# Mutating an antibody Fv against a bacterial Pleckstrin homology domain

The binder covered a strand, one face of a helix and some nearby arginines on a bacterial Pleckstrin homology domain-containing protein. Every structure and binding effect described here was predicted by computer, not measured.

Target: MATARQRFPMRLERCALPFLAICGGLPRWSYVEVGPQDLLLRFGWAFAATIPRDEIEFVRPARWSPLVGLGWRVTLNGSIGLIGSLAGVVEIGLRRRRLFRLAVLPWPTRRLFVSLQDPEAFLHALTSLPSPS

Starting Fv: VH: EVQLQESGPSLVKPSQTLSLTCSVTGDSVTNYYWSWIRKFPGNKLEYMGYIESDGSTDYHPSLKSRISITRDTSKNQHYLQLSSVTTEDTATYYCANHFYSYWGEGTLVTVSA VL: DIVLTQSPATLSVTPGDSVSLSCRASQSVLALLHWYQQKSHESPRLLIKYAKMLQSGIPSRFSGSGSGTDFTLSINSVETEDFGMYFCQQSYKDPETFGGGTKLEIK

Folding the sequences together gives this model.
């Protein structure tokens, strides 16, 4: 299984699905996919990026403020959130700022937050892979 | 390459405030989370707290009433203040980035009357 | 707080021996467990992230294993430069905590 890609669906609150769909958060198209050399993040039509695993500095469980809210978000400290629920949030920290396209806007960041249906399985899968070459 | 250097007094009297400076070279102080860790006699390490890129802080609950971590972006430094020290605060103090891939050299602070 | 218990407290070996150092967590930390080496009069050095990920510049004789609550740092054929303190640290739950350390010393 070391070379298999594994997909981890994002957690989207059912009561917020119409709002999230307008913001780009579509359940079938919102996920994080772990590959042997990279990480693919997708939040519907609003966000898609491939991140080399050697650019990931850390991953950890995290919290997301209800005051920032659900959807694709940016924070004052420059983080990007792809958040469909306040539960299951994971932080992905990058070694360097990378430019991402968030909807139609370029946004550089080192910190990405995603809400996942099974954050523990994601963390286990990502941290169990051998170091990327 | 990021380099860290602690500085400050090596001797502090009980009830005074311990103040240390961490000087950062090789990158901006605003680009990382910065932590303070101390090592007690007997080789016990204790996380003390950190400062985030936006200036927000998080402190170990046992120190929350006495600790302050701050930064000065113009000097590329961050600072530790620990008030009301006792002899139990005698330790080697390290600054490090959060996730601990860069460490300063450490500075021994002795609290004694 | 998550308590990390390292054993043994002291391990006396001859250069060339292979050793294993244990770290046990009071609750699951998944794989968010990291290993550090600290030699006398030096700063700690990160050896392994996420239980198994050997850091750049660290000799391949070091390896890590485990997940959940039980973790092991292994040193294959200890060299004279390896003597010192070894610490585990968890980043799963705040506050981050360190283990009490294992001293690796010459027999």
């Amino acid at each position: 299984m070391a070379t298999a890609r594994q997909r981890f669906p994002m957690r989207l609150e059912r009561c917020a699905l119409p709002f999230l769909a307008i913001c780009g958060g579509l359940p079938r198209w919102s996920y994080v996919e772990v590959g042997p050399q990279d990480l693919l993040l997708r939040f519907g039509w609003a966000f898609a990026a491939t991140i080399p695993r050697d650019e990931i500095e850390f991953v950890r469980p995290a919290r997301w403020s209800p005051l920032v809210g659900l959807g694709w978000r940016v924070t004052l400290n420059g983080s990007i959130g792809l958040i469909g629920s306040l539960a299951g949030v994971v932080e992905i920290g990058l070694r360097r700022r990378r430019l991402f396209r968030l909807a139609v806007l370029p946004w550089p960041t080192r910190r990405l937050f995603v809400s996942l249906q099974d954050p523990e399985a994601f963390l286990h899968a990502l941290t169990s892979l051998p170091s990327p070459s | 390459e990021v380099q860290l250097q602690e500085s400050g007094p090596s001797l502090v009297k009980p009830s005074q405030t311990l103040s240390l400076t961490c000087s950062v070279t090789g990158d901006s102080v605003t680009n990382y989370y910065w932590s303070w860790i101390r090592k007690f006699p007997g080789n016990k390490l204790e996380y003390m707290g950190y400062i985030e890129s936006d200036g927000s802080t998080d402190y170990h609950p046992s120190l929350k009433s006495r600790i302050s971590i701050t930064r000065d972006t113009s000097k590329n430094q961050h600072y530790l203040q620990l008030s009301s020290v006792t002899t139990e605060d005698t330790a080697t103090y390290y600054c490090a980035n959060h996730f601990y891939s860069y460490w300063g050299e450490g500075t021994l602070v002795t609290v004694s009357a | 707080d998550i308590v990390l218990t390292q054993s043994p407290a002291t391990l006396s070996v001859t250069p060339g021996d292979s050793v294993s150092l244990s770290c046990r967590a009071s609750q699951s930390v998944l794989a968010l467990l990291h290993w550090y080496q600290q030699k006398s009069h030096e700063s700690p050095r990160l050896l392994i992230k996420y239980a198994k990920m050997l850091q750049s510049g660290i000799p391949s004789r070091f390896s890590g294993s485990g997940s959940g609550t039980d973790f092991t740092l292994s040193i294959n054929s200890v060299e004279t430069e390896d003597f010192g303190m070894y610490f585990c640290q968890q980043s799963y739950k705040d506050p981050e905590t360190f283990g009490g350390g294992t001293k690796l010393e010459i027999k």

Binder residues are tagged HC (heavy chain) or LC (light chain), and untagged residues are the target's. Numbering is sequential along each chain, with no antibody scheme. Each round modified the working design, meaning the best so far, and was compared with it.

## CDR-L1, between strand and helix

Round 1 made LC L32->R, and the predicted change in binding was a large decrease. The leucine had packed against R60 on the strand, whereas the variant gave no reliable pose. A longer, positive side chain beside a target arginine plausibly brought both crowding and repulsion.

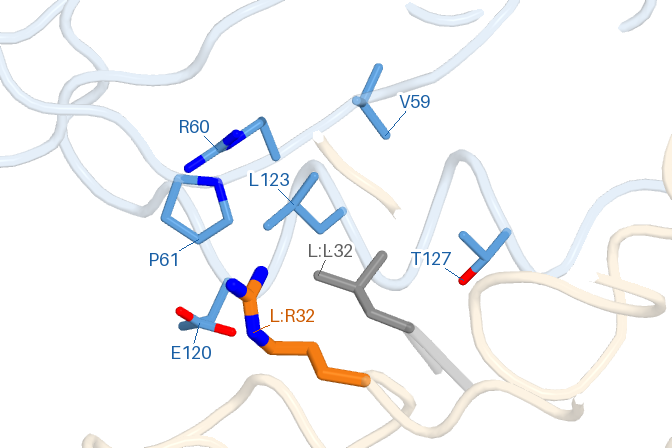
LC L32->R near target R60 and P61, with the old side chain gray, the new one orange and target residues blue. Here and below, any dashes link polar atoms that lie close in one sampled model; the text follows the consensus of the predictions, so the two can differ.

In round 2, the model suggested that LC L30->V raised affinity. Leucine had rested against E120, while valine reached both E120 and H124, so the shorter, branched side chain may have sat better against the helix. It entered the working design.

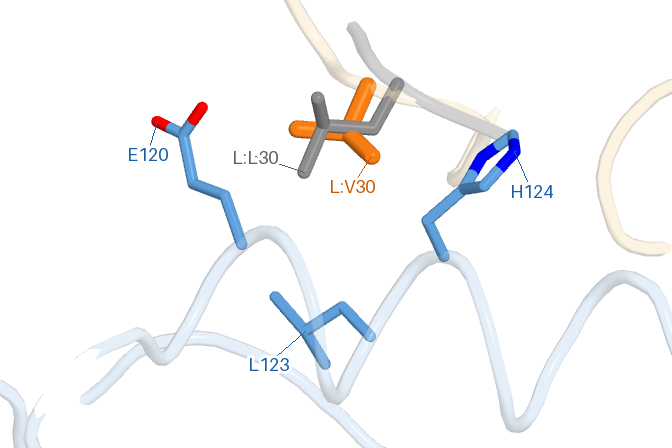
LC L30->V with target E120, L123 and H124.

## The loops around R110, R111 and R60

Round 3 introduced HC Y33->W and LC E96->Y, and predicted affinity held steady. In CDR-H1, tryptophan kept the packing on R111 but lost R110. In CDR-L3, a marginal contact with R60 became a hydrogen bond. The effects may have been small or offsetting, and neither mutation was kept.

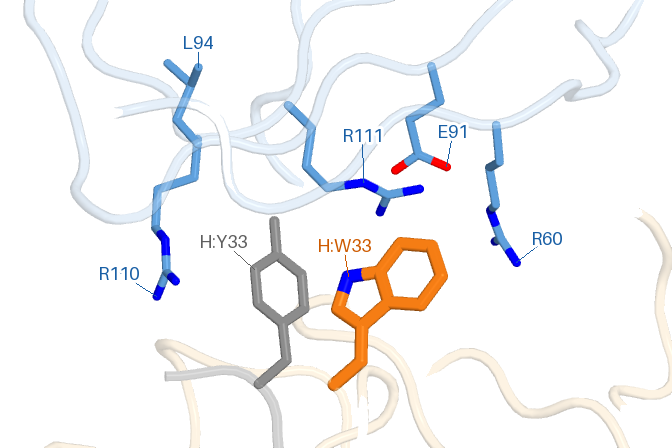
HC Y33->W, with target R110 and R111 among the residues shown.

One would expect the round 4 variant, with HC Y32->F, HC Y33->L and LC D94->A, to bind about as tightly as the working design. HC F32 stayed peripheral, brushing E57 and R110, and HC L33 packed only on R111. Alanine removed the LC D94 salt bridge to R60, which therefore seemed dispensable in this combination. The set was dropped.

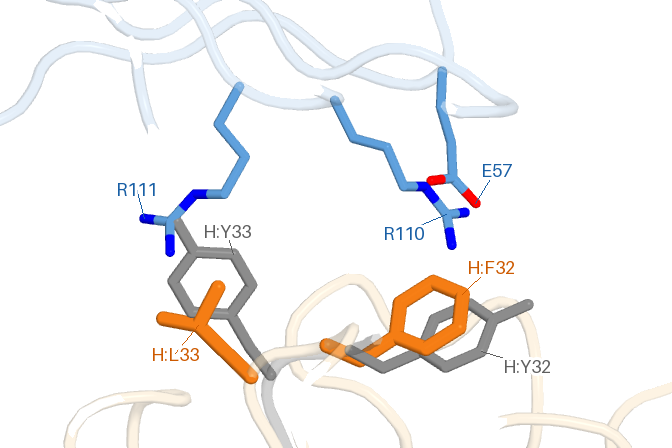
HC Y33->L and HC Y32->F near target E57, R110 and R111, with the old binder laid onto the new pose.

With HC Y32->D, HC Y33->S and LC L32->F in round 5, the Fv was predicted to be a far looser partner. No dependable complex emerged. Losing two HC rings near R110 and R111 could have hurt, as could extra bulk beside R60, but the causes could not be separated.

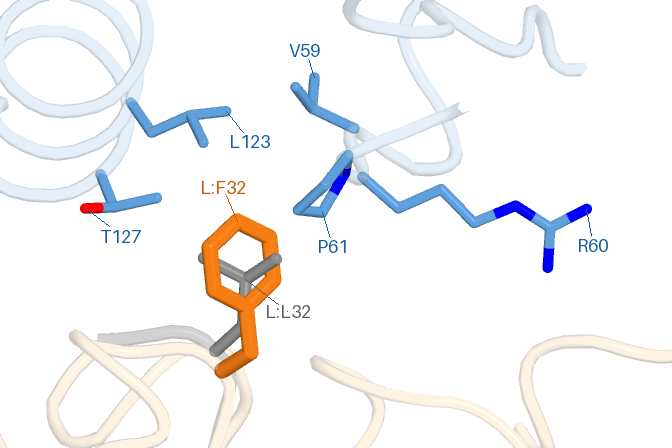
LC L32->F near target V59, R60 and P61.

Round 6 tested HC Y33->L alone, with essentially no change in computed binding. Leucine only grazed the two arginines that tyrosine had packed against. Meanwhile HC E52 and HC D54 gained hydrogen bonds to N77, perhaps compensating. The tyrosine stayed.

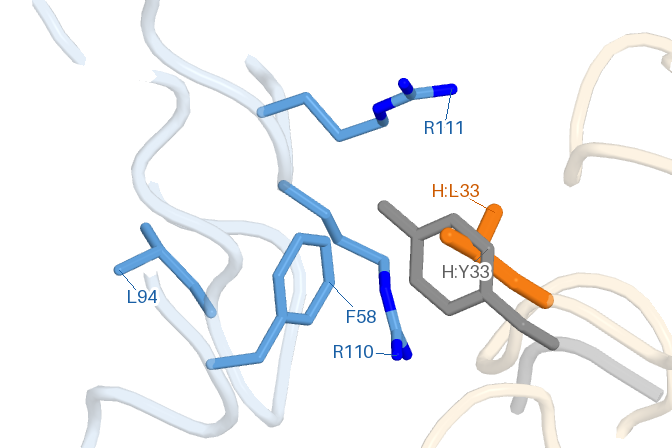
HC Y33->L with target F58, R110 and R111.

For round 7, the model put affinity with HC Y33->F and HC S53->A about where it had been. Phenylalanine packed on F58 and R111 instead of R110 and R111, and HC A53 skimmed R110 just as serine had. Neither hydroxyl appeared important, and the pair was not adopted.

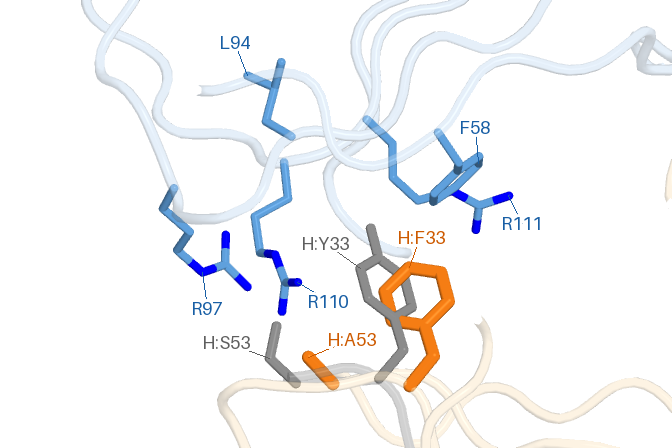
HC Y33->F and HC S53->A near target F58, R110 and R111.

## The helix face and the strand beside it

Round 8 combined HC E52->D, LC A31->R and LC M53->Q, and predicted affinity rose. The shorter HC acid preserved the salt bridge to R111. Where alanine had scarcely reached T127, LC R31 packed on H124 and T127 and hydrogen-bonded to the latter. LC Q53 replaced faint contacts around the helix end with a hydrogen bond to the L129 backbone.

Elsewhere, HC Y33 gained a hydrogen bond to R111 and LC V30 added packing on L123. Fuller coverage of the helix was a plausible explanation, though no mutation could be credited alone. All three were carried forward.

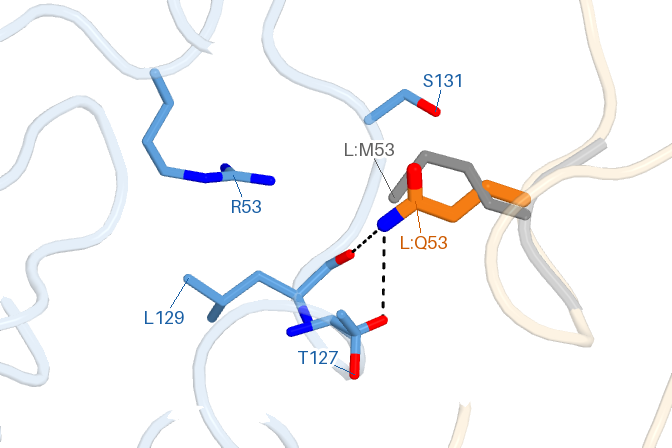
LC M53->Q with target T127, L129 and S131.

One would expect round 9's HC F99->I, LC L32->Y and LC S91->D to weaken binding greatly. Previously, HC F99 had packed on E57 and F58, LC L32 had packed on R60, and LC S91 had brushed R60. The variant could not be placed with confidence. Enlarging LC L32 was again a suspect, but only one of three.

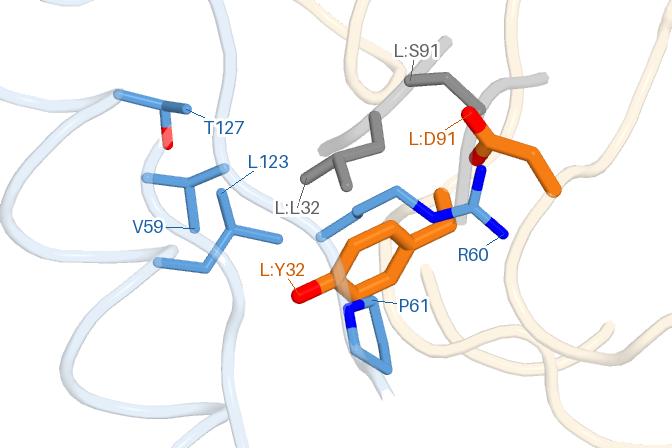
LC L32->Y and LC S91->D near target R60 and P61.

Given HC Y32->L and LC V30->R in round 10, the Fv became a much looser partner in the prediction. HC L32 packed on R110 more than tyrosine had. LC R30 formed a salt bridge to E120, but valine's packing across E120, L123 and H124 was gone. An exposed ion pair competes with water and may have been a poor replacement, although the HC mutation could also have contributed.

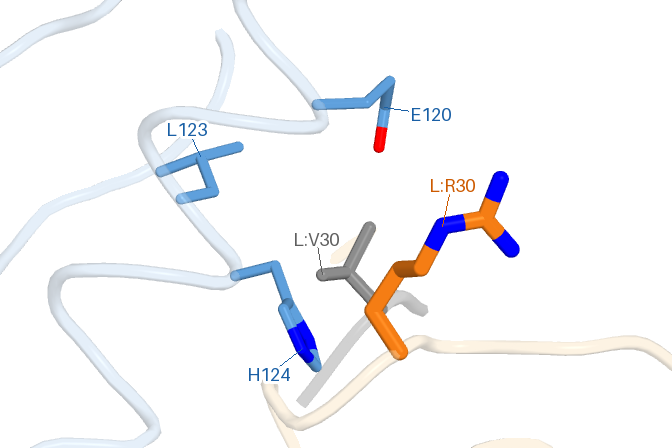
LC V30->R with target E120, L123 and H124.

Round 11 made HC T30->D, LC L32->Y and LC K52->Y, and computed binding dropped sharply. HC D30 gained only a faint contact with R110, and LC position 52 had no stable contact before or after. LC Y32 added P61 and L123 to leucine's contact with R60, and HC N97 gained a hydrogen bond to E57. However, LC V30 lost its packing on L123 and H124, and LC R31 its packing on T127. The larger ring may have pushed its neighbours off the helix.

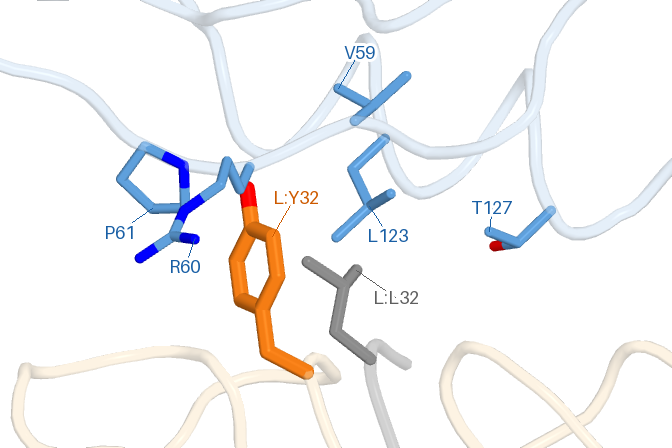
LC L32->Y with target R60, P61, L123 and T127.

## CDR-H3 and the surrounding loops

In round 12, the model suggested that HC Y32->N with HC F99->P increased affinity. HC N32 made only light contacts with E57 and R110, much as tyrosine had with R110. Proline kept phenylalanine's packing on E57 but gave up F58, so the local contacts did not explain the gain. Further off, LC K52 gained a hydrogen bond to the S128 backbone and LC Y92 packed on L123, hinting that the Fv had settled differently. Both mutations joined the working design.

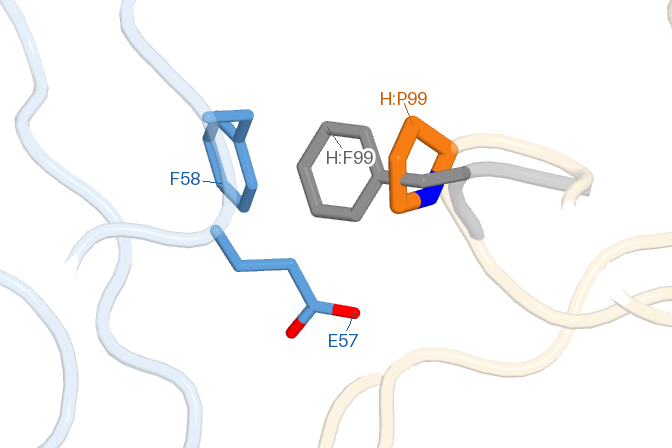
HC F99->P with target E57 and F58.

Round 13 introduced HC D54->Y and LC Y92->R, and predicted affinity fell steeply. HC Y54 extended the existing N77 contact to G78. LC R92 kept P61 and turned a hydrogen bond with E120 into a salt bridge, but lost L123. LC V30 also came off L123, and LC L32 off R60. As in round 10, a new ion pair with E120 coincided with lost packing, though the arginine was not tested alone.

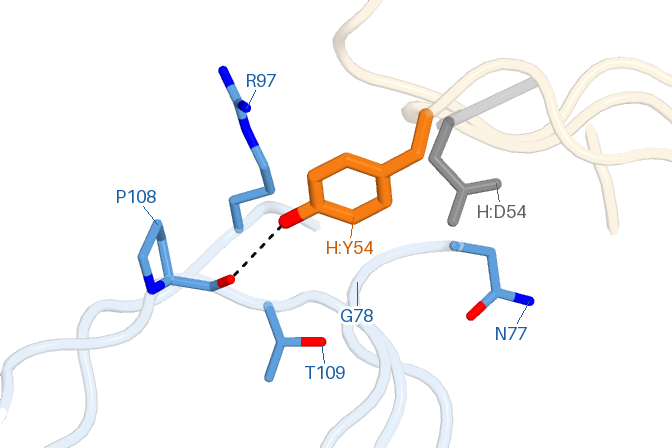
HC D54->Y with target N77 and G78 among the residues shown.

One would expect HC Y33->W, on its own in round 14, to leave binding about as tight as before. Both rings packed on F58 and R111, so the larger one apparently added little, even with LC Q53 picking up S131. It was not retained.

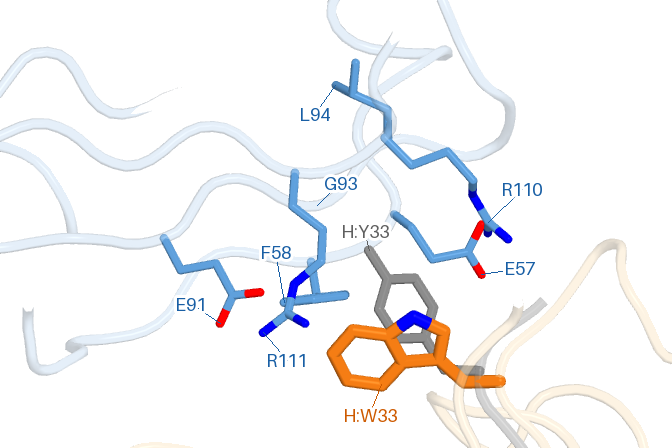
HC Y33->W with target F58, R110 and R111 among the residues shown.

With HC S56->H in round 15, the Fv was predicted to be a largely unchanged partner. Serine had only brushed N77, and histidine made no lasting contact, as might be expected at the interface edge. LC Y92 lost its L123 packing without an evident net cost. The working design stayed as it was.

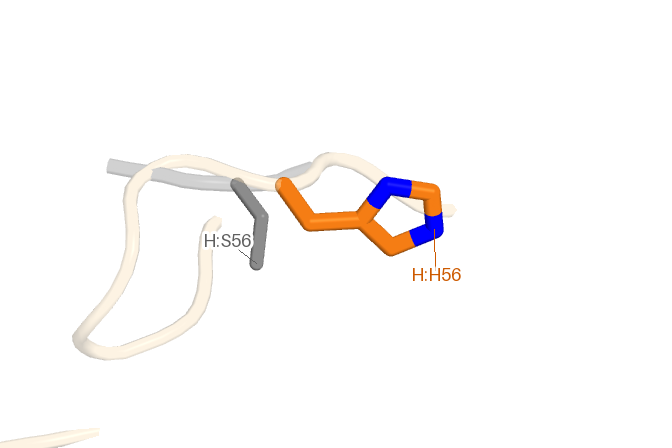
HC S56->H, with the old binder laid onto the new pose and no target residue close enough to draw.

## What the target wants from a binder

The best design came from round 12 and carried HC Y32->N, HC E52->D, HC F99->P, LC L30->V, LC A31->R and LC M53->Q. It had a confidently modelled interface and was predicted to bind far better than the starting Fv.

Final Fv: VH: EVQLQESGPSLVKPSQTLSLTCSVTGDSVTNNYWSWIRKFPGNKLEYMGYIDSDGSTDYHPSLKSRISITRDTSKNQHYLQLSSVTTEDTATYYCANHPYSYWGEGTLVTVSA VL: DIVLTQSPATLSVTPGDSVSLSCRASQSVVRLLHWYQQKSHESPRLLIKYAKQLQSGIPSRFSGSGSGTDFTLSINSVETEDFGMYFCQQSYKDPETFGGGTKLEIK

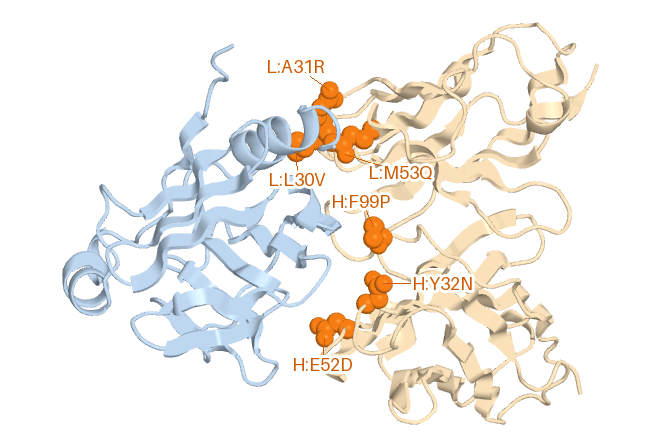
The whole final complex, with the target pale blue, the binder pale orange and side chains that differ from the start as orange spheres.

The predictions favored close packing on the helix: a compact hydrophobic residue at LC 30 against E120, L123 and H124, with tyrosine at LC 92 spanning P61 and L123. Long polar side chains such as LC R31 and LC K52 appeared to suit T127 and S128.

Along the strand, they favored leucine at LC 32 against R60 and accommodated proline at HC 99 against E57. LC Y50, never varied, packed on V59 and T127 and hydrogen-bonded to the V59 backbone. LC D94 and LC E96 formed salt bridges with R60, though the former looked replaceable. R111 paired with either acid at HC 52, while HC 33 tolerated tyrosine, phenylalanine, tryptophan or leucine.

The predictions argued against larger side chains at LC 32, since every variant carrying one fared far worse. More tentatively, they disfavored arginine at LC 30 or LC 92, where a salt bridge to E120 came with lost packing on the helix.